# Antibody mutations at the surface of UPF0102 protein DIU46_01065

The target is the bacterial UPF0102 protein DIU46_01065: MTNISGQWGEAKAAEYLRGLGYEIKLMNWRSRFGEVDIVAQEGGTVVFVEVKTRQRYRGMFGTPLDAITPDKVRRLSRLAADFSAQYKLSLPIRLDVVAVTANDTPRLIRGVEPIDINR

The starting antibody Fv, numbered sequentially along each chain: VH: QVQLVQSGAEVKKPGASVKVSCKASGYDFTKYALNWMRQAPGQGLEWMGWIYINTGNKTYADKFQGRVTFTLDTSISTAYMELSRLRSDDTAVYYCARSFNLISIDPTAFDIWGQGTLVTVSS VL: DVVMTQSPLSLPVTLGQPASISCRSSQSLLDIVGNNDLHWYLQKPGQSPQLLIYLASKRASGVPDRFSGSGSGTDFTLKISRVEAEDVGVYYCMQSRQTPRTFGQGTKLEIK

The predicted pose of the binder on its target:
Amino acid sequence: MTNISGQWGEAKAAEYLRGLGYEIKLMNWRSRFGEVDIVAQEGGTVVFVEVKTRQRYRGMFGTPLDAITPDKVRRLSRLAADFSAQYKLSLPIRLDVVAVTANDTPRLIRGVEPIDINR
Amino acid sequence: QVQLVQSGAEVKKPGASVKVSCKASGYDFTKYALNWMRQAPGQGLEWMGWIYINTGNKTYADKFQGRVTFTLDTSISTAYMELSRLRSDDTAVYYCARSFNLISIDPTAFDIWGQGTLVTVSS
Amino acid sequence: DVVMTQSPLSLPVTLGQPASISCRSSQSLLDIVGNNDLHWYLQKPGQSPQLLIYLASKRASGVPDRFSGSGSGTDFTLKISRVEAEDVGVYYCMQSRQTPRTFGQGTKLEIK
Repeated sequence: MTNISGQWGEAKAAEYLRGLGYEIKLMNWRSRFGEVDIVAQEGGTVVFVEVKTRQRYRGMFGTPLDAITPDKVRRLSRLAADFSAQYKLSLPIRLDVVAVTANDTPRLIRGVEPIDINR
Repeated sequence: QVQLVQSGAEVKKPGASVKVSCKASGYDFTKYALNWMRQAPGQGLEWMGWIYINTGNKTYADKFQGRVTFTLDTSISTAYMELSRLRSDDTAVYYCARSFNLISIDPTAFDIWGQGTLVTVSS
Repeated sequence: DVVMTQSPLSLPVTLGQPASISCRSSQSLLDIVGNNDLHWYLQKPGQSPQLLIYLASKRASGVPDRFSGSGSGTDFTLKISRVEAEDVGVYYCMQSRQTPRTFGQGTKLEIK
């Protein structure tokens, strides 16, 4: 039962992103460095989407859901590099976050810079 | 059964407007985009634009920008396309169609089409 | 806009014989995960279009296996291995790689 709410949250995020004009390309893409919940495309940019589910959204706003540690930066860099190699891409890859709650419209936090794949 | 049912044929004079309805049944209307196409007599298909139902986000093909409007009434699972300042070359069958979605891939093909609405523009 | 060019535009075929329809795009339809955003529709006489093939090669539900799609990038082919009377109509390719979505001119298949 551990992934039922996560699969629900990812489906809600995908529906929300489609409504914003994102093209959903893959769900739950895996690499030896981790997993990307949703891979989408917005214009010329590949977007890795991290889905966060409701447990901790009691009006918390403007605060990053996770601190971005050096380890997380390295993992994202390796995931982006693996994805680019597997699909032979030279397009920029960006991280977006979608926060999903049961009672509200999902929230999108768009990344501003591409993931640095040289780390 | 999954279907899209459109309003009946219309005859209009040049300069008028027409509003075509497209009612969805048998699926969750809010989870898909709806596209509008037209087909002039004896001619091919032309995409007019799309609307995502859950957000109301719209894209119009440039050719129709300024003359076409997509609207929704989600309480009755119905989409509308209104074309204004009609000309004789707007005579066509107008179609709505649902974008096809897969769980892990979004191919954006049109899997369900309405039956079409003939709009005739003549003086 | 991506221009879609079909050939032939008219295709008379003898029942039971194979048929082949070509579609070319002015730009690559290959997406970032290796799918070709090219789809085929059949419009039978007096009917609305129906989806036959999506993503260049995948048959839609209920479509007989005598229909197959192939190709990549800019060149695509729809094949019917053995034409039946019910296959009469106009065949359209469509790209969904870019906005606006664009169709080929259509190929009218007729039994001769």

All structures and binding effects described here are computed predictions, not measurements.

1. Heavy Asp28→Thr + heavy Asn101→His + light Gly34→Arg increases predicted affinity over the starting design and becomes the current lead. Heavy His101 rests against target Arg18, as the asparagine did, and heavy position 28 stays clear of the target. Light Arg34 reaches target Tyr87, where glycine had no side chain to offer. Elsewhere, light Asp37 gains a salt bridge to target Lys25, and heavy Asp106 adds contacts with target Arg18 and Ile24. These gains may outweigh the loss of heavy Lys31's salt bridge to target Glu15 and heavy Leu102's backbone hydrogen bond to target Arg18.

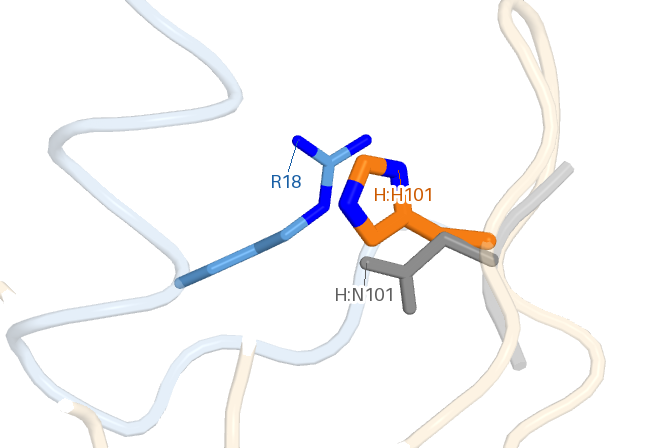
Heavy Asn101→His beside target Arg18, with the old side chain gray, the new one orange and the target blue. Each close-up shows one of several predicted models, with close polar atoms joined by dashes; some don't hold up in repeat predictions, and the text doesn't count them.

2. With heavy Asn54→His + heavy Asn57→Ser + heavy Ile103→Met, the modelled interaction gets weaker, so the current lead stands. Heavy His54 keeps the hydrogen bond to the backbone of target Glu15 and adds packing there and at Gly19. Heavy positions 57 and 103 lose only glancing contacts, with target Leu20 and Met27 respectively. The contacts do not readily explain the decline.

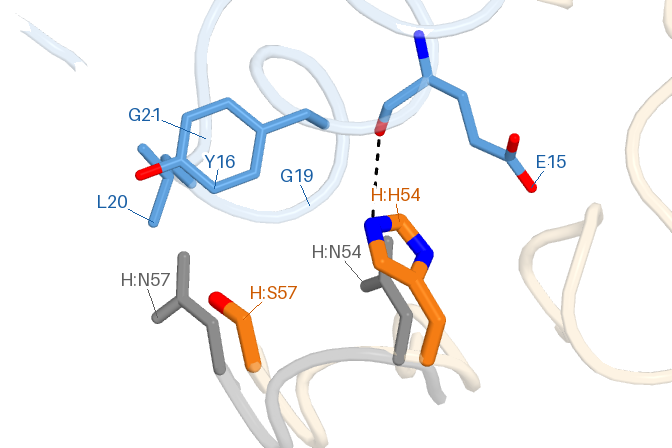
Heavy Asn54→His + heavy Asn57→Ser near target Glu15, Gly19 and Leu20.

3. Heavy Tyr52→His + heavy Asn57→Lys + heavy Leu102→Thr strengthens the modelled interaction, and all three mutations carry forward. Heavy His52 stays against target Gly19 and trades packing on Arg18 for a hydrogen bond to its backbone. The longer heavy Lys57 lies against target Leu20, which asparagine only brushed, while the backbone of heavy Thr102 hydrogen-bonds to target Arg18. A closer fit around this helix end is a plausible reason for the gain.

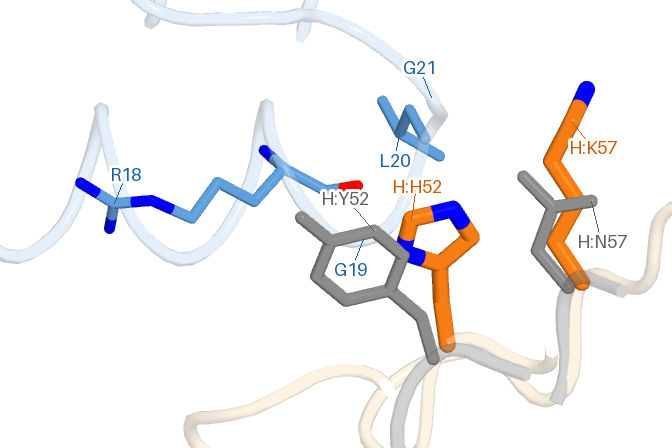
Heavy Tyr52→His + heavy Asn57→Lys along target Arg18, Gly19, Leu20 and Gly21.

4. For heavy Ser104→Asn + heavy Ile105→Leu + light Ile32→Leu, predicted affinity decreases, and the variant is set aside. Heavy Asn104 still meets target Met27, and heavy Leu105 makes firmer contact with target Lys25. Light Leu32 keeps target Gln41, Val46 and Leu89 but loses Lys25, and its neighbor Val33 parts from target Phe83. Leucine's different branching may fit this largely hydrophobic patch less well.

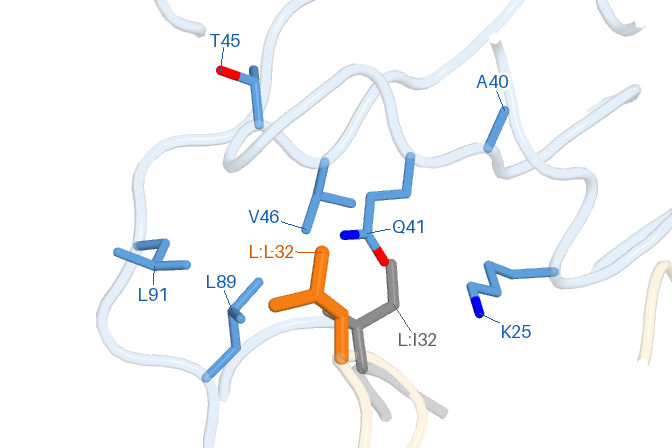
Light Ile32→Leu among target Lys25, Gln41, Val46 and Leu89.

5. Heavy Ile53→Pro + heavy Asn54→Ser + light Asp37→Glu gives a stronger modelled interaction and takes over as the current lead. Light Glu37 preserves the salt bridge to target Lys25, although it approaches the like-charged target Glu23. Heavy Ser54 and His52 lose their hydrogen bonds to the target backbone. In exchange, heavy Trp50 packs against target Gly21, while heavy His52 and the backbone of heavy Ile103 make new contacts with target Arg18. Heavy Pro53 has no lasting target contact, but proline restricts backbone motion and might help seat the loop.

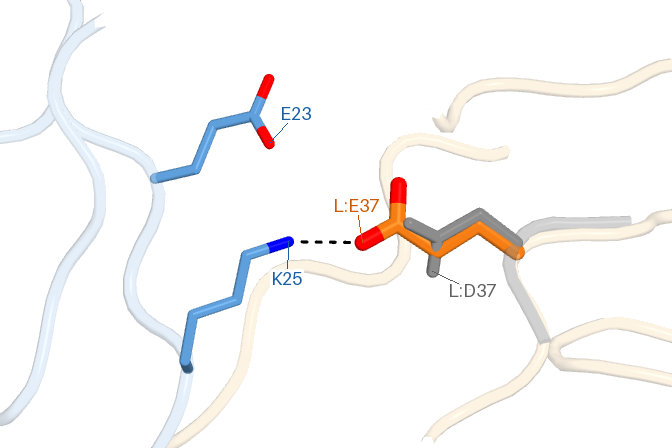
Light Asp37→Glu with target Glu23 and Lys25.

6. After heavy Ser54→Leu + heavy Ile105→Arg + light Asn35→Ile, predicted affinity increases, making this variant the current lead. Heavy Leu54 covers target Gly19, which serine only grazed. Heavy Arg105 replaces a loosely engaged isoleucine, lying along target Lys25 and hydrogen-bonding to its backbone. Light position 35 remains off the interface, while light Arg97 gains a hydrogen bond to target Gln41. The additions apparently compensate for having both arginines near the positive target Lys25, and for the heavy chain's lost backbone bonds to target Arg18 and packing against Met27.

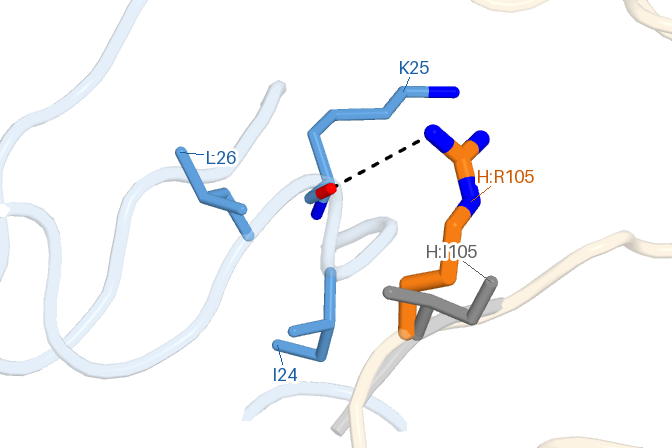
Heavy Ile105→Arg beside target Ile24, Lys25 and Leu26.

7. Heavy Ser104→Ala + light Asp31→Asn + light Ser96→Asn makes the modelled interaction much weaker and is not kept. Heavy Ala104 and light Asn31 sit more firmly against target Met27 and Lys25 respectively, while light Asn96 loses a faint contact with target Glu23. The unchanged heavy Arg105, however, loses its packing and hydrogen bond at target Lys25. That indirect loss, perhaps with the removal of a negative charge near the lysine, could explain the drop.

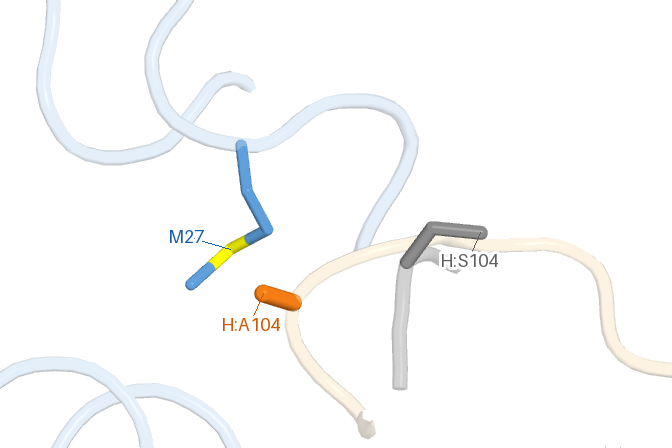
Heavy Ser104→Ala next to target Met27.

8. With heavy Trp50→His + light Val33→Leu + light Glu37→Ala, predicted affinity decreases sharply, leaving the current lead in place. The smaller heavy His50 no longer reaches target Gly21, and light Ala37 cannot form the salt bridge to target Lys25. Light Leu33 touches the same residues as valine, but its neighbors lose target Tyr87 and Leu89, and heavy Arg105 loses its hydrogen bond. A new salt bridge from light Asp31 to target Lys25 seems too little to compensate.

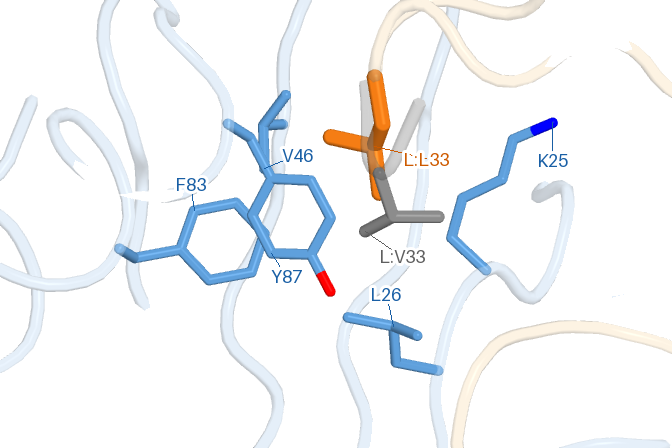
Light Val33→Leu among target Lys25, Leu26, Phe83 and Tyr87.

9. Heavy Arg105→Thr + heavy Asp106→Asn + light Ile32→Leu greatly weakens the modelled interaction and is dropped. The variant cannot be placed reliably on the target, so only the old contacts offer clues. In the current lead, heavy Asp106 forms a salt bridge with target Arg18 and hydrogen bonds with the backbone of target Ile24. Asparagine has a similar shape but lacks the charge, a likely cost. The other mutations both alter residues that touch target Lys25 and may contribute.

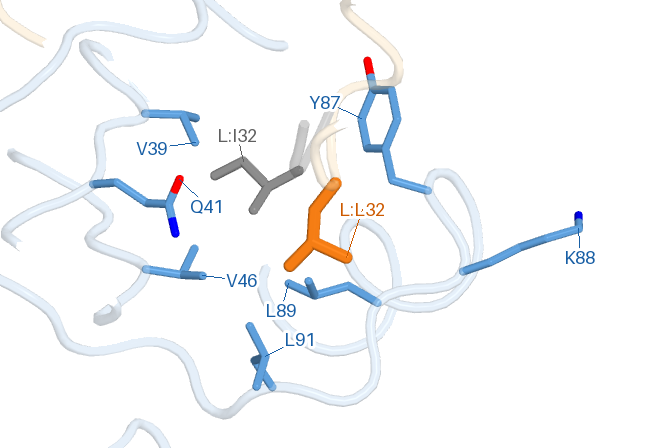
Light Ile32→Leu, overlaid on the earlier design's pose, near target Gln41, Val46 and Leu89.

10. Heavy Leu54→Ile + light Ile32→Trp + light Arg101→Tyr brings a large decrease in predicted affinity and is discarded, again without a dependable binding geometry. Tyrosine cannot reproduce light Arg101's salt bridge to target Glu23. Tryptophan may be too bulky for light Ile32's place among target Lys25, Val46 and Leu89. Whether heavy Ile54 could still cover target Gly19 is unknown.

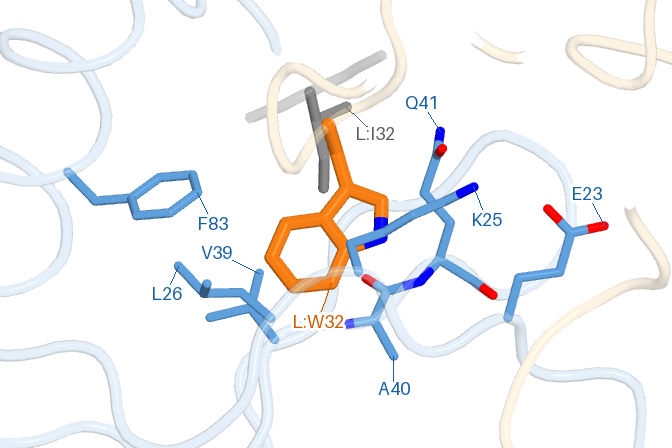
Light Ile32→Trp, superimposed on the earlier design's pose, with target Lys25, Leu26, Gln41 and Phe83.

11. Under heavy Asp106→Tyr + light Ser96→Arg + light Arg97→Thr, the modelled interaction gets far weaker, and the current lead stays. The arrangement of the complex is uncertain. The mutations remove the acidic partner of target Arg18 and the arginine that hydrogen-bonds to target Gln41, either of which could matter. They also put a long side chain where light Ser96 only skimmed target Glu23.

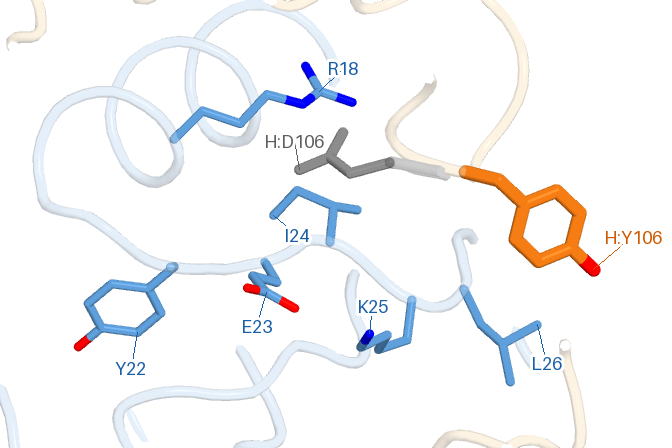
Heavy Asp106→Tyr near target Arg18, Glu23, Ile24 and Lys25.

12. Heavy Lys57→Tyr + heavy His101→Phe + heavy Asp106→Ile decreases predicted affinity steeply and is not carried forward. No trustworthy placement emerges. In the current lead, heavy His101 and Asp106 both contact target Arg18, so making both nonpolar probably leaves its charge poorly accommodated. The effect of replacing heavy Lys57 beside target Leu20 cannot be separated out.

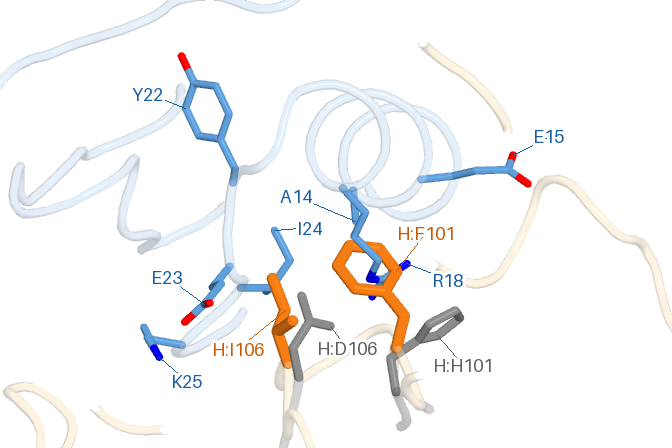
Heavy Asp106→Ile + heavy His101→Phe, overlaid on the earlier design's pose, around target Glu15, Arg18 and Ile24.

13. For heavy His52→Asn + heavy Ser104→Trp + light Ile32→Tyr, the modelled interaction is much weaker, so the current lead is retained. Heavy Asn52 only grazes target Arg18, and both it and heavy Leu54 lose target Gly19. Heavy Trp104 gains no firm contact despite its size. Light Tyr32 keeps target Val46 but exchanges Lys25 and Leu89 for Gln41 and Phe83. A looser hold on the helix and an altered fit in the hydrophobic patch may both contribute.

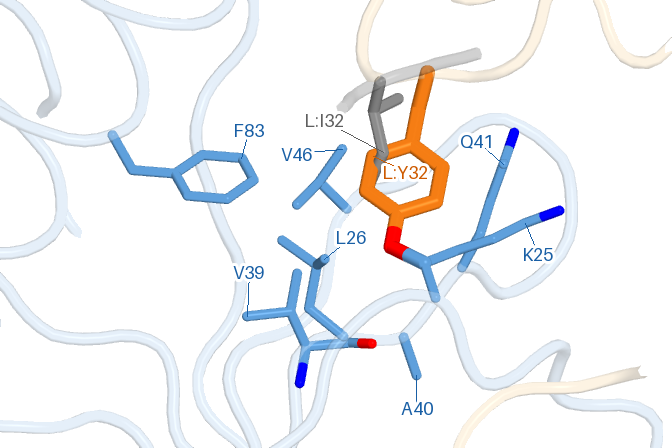
Light Ile32→Tyr among target Lys25, Gln41, Val46 and Phe83.

14. With heavy His101→Tyr + heavy Arg105→Tyr + light Val33→Met, predicted affinity decreases greatly, and the variant is set aside. Heavy Tyr101 loses target Arg18, while heavy Tyr105 leaves target Lys25 for Ile24 and Met27, giving up the hydrogen bond. Light Met33 keeps valine's partners, and light Asp31 gains a salt bridge to target Lys25. Packing by other residues against target Leu20, Gly21 and Tyr87 also disappears, suggesting a disturbance across the interface.

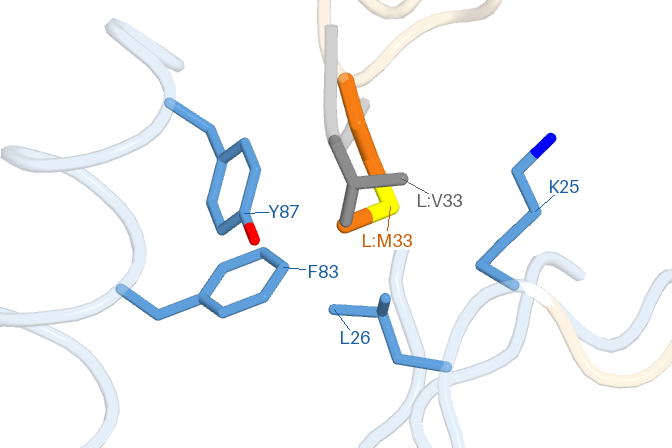
Light Val33→Met with target Lys25, Leu26, Phe83 and Tyr87.

Variant 6 is the best overall, combining the mutations of variants 1, 3, 5 and 6, with heavy position 54 ending as leucine. Its interface is modelled with confidence, and its predicted affinity is far higher than the starting design's.

Final sequence: VH: QVQLVQSGAEVKKPGASVKVSCKASGYTFTKYALNWMRQAPGQGLEWMGWIHPLTGKKTYADKFQGRVTFTLDTSISTAYMELSRLRSDDTAVYYCARSFHTISRDPTAFDIWGQGTLVTVSS VL: DVVMTQSPLSLPVTLGQPASISCRSSQSLLDIVRINELHWYLQKPGQSPQLLIYLASKRASGVPDRFSGSGSGTDFTLKISRVEAEDVGVYYCMQSRQTPRTFGQGTKLEIK

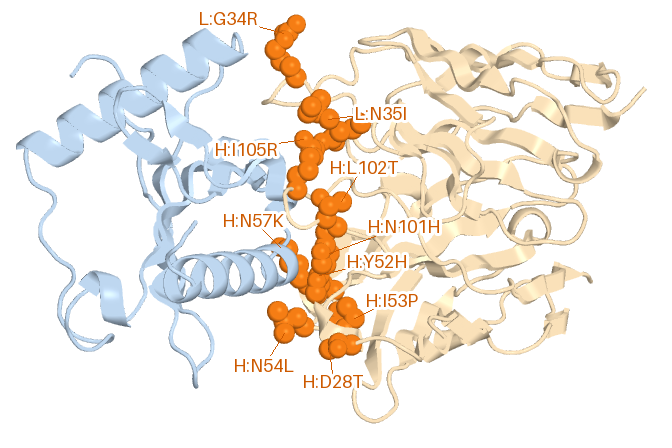
The final complex, with the target pale blue, the antibody pale orange and side chains that differ from the start as orange spheres.

The predictions favor a binder that pairs the target's charges and hydrogen-bonds to its exposed strand backbone. That means aspartate at heavy 106 for target Arg18 and Ile24, arginine at heavy 105 for the backbone of target Lys25, and an acid at light 37 for that lysine's charge. Arginines at light 97 and 101 serve target Gln41 and Glu23.

They also favor close packing in two areas. Heavy Trp50, His52, Leu54, Thr55, Lys57 and His101 cover the helix end from target Arg18 to Gly21. Compact, branched light Ile32 and Val33 fit the hydrophobic patch of target Leu26, Val46, Phe83, Tyr87 and Leu89, with light Arg34 alongside.

The predictions argue against replacing heavy Asp106, removing the charges at light 37 or 101, shrinking heavy Trp50, putting larger rings at heavy 101, or reshaping the side chains at light 32 and 33. Because every variant changes several residues together, these preferences are inferences from combinations, with no single mutation's effect isolated.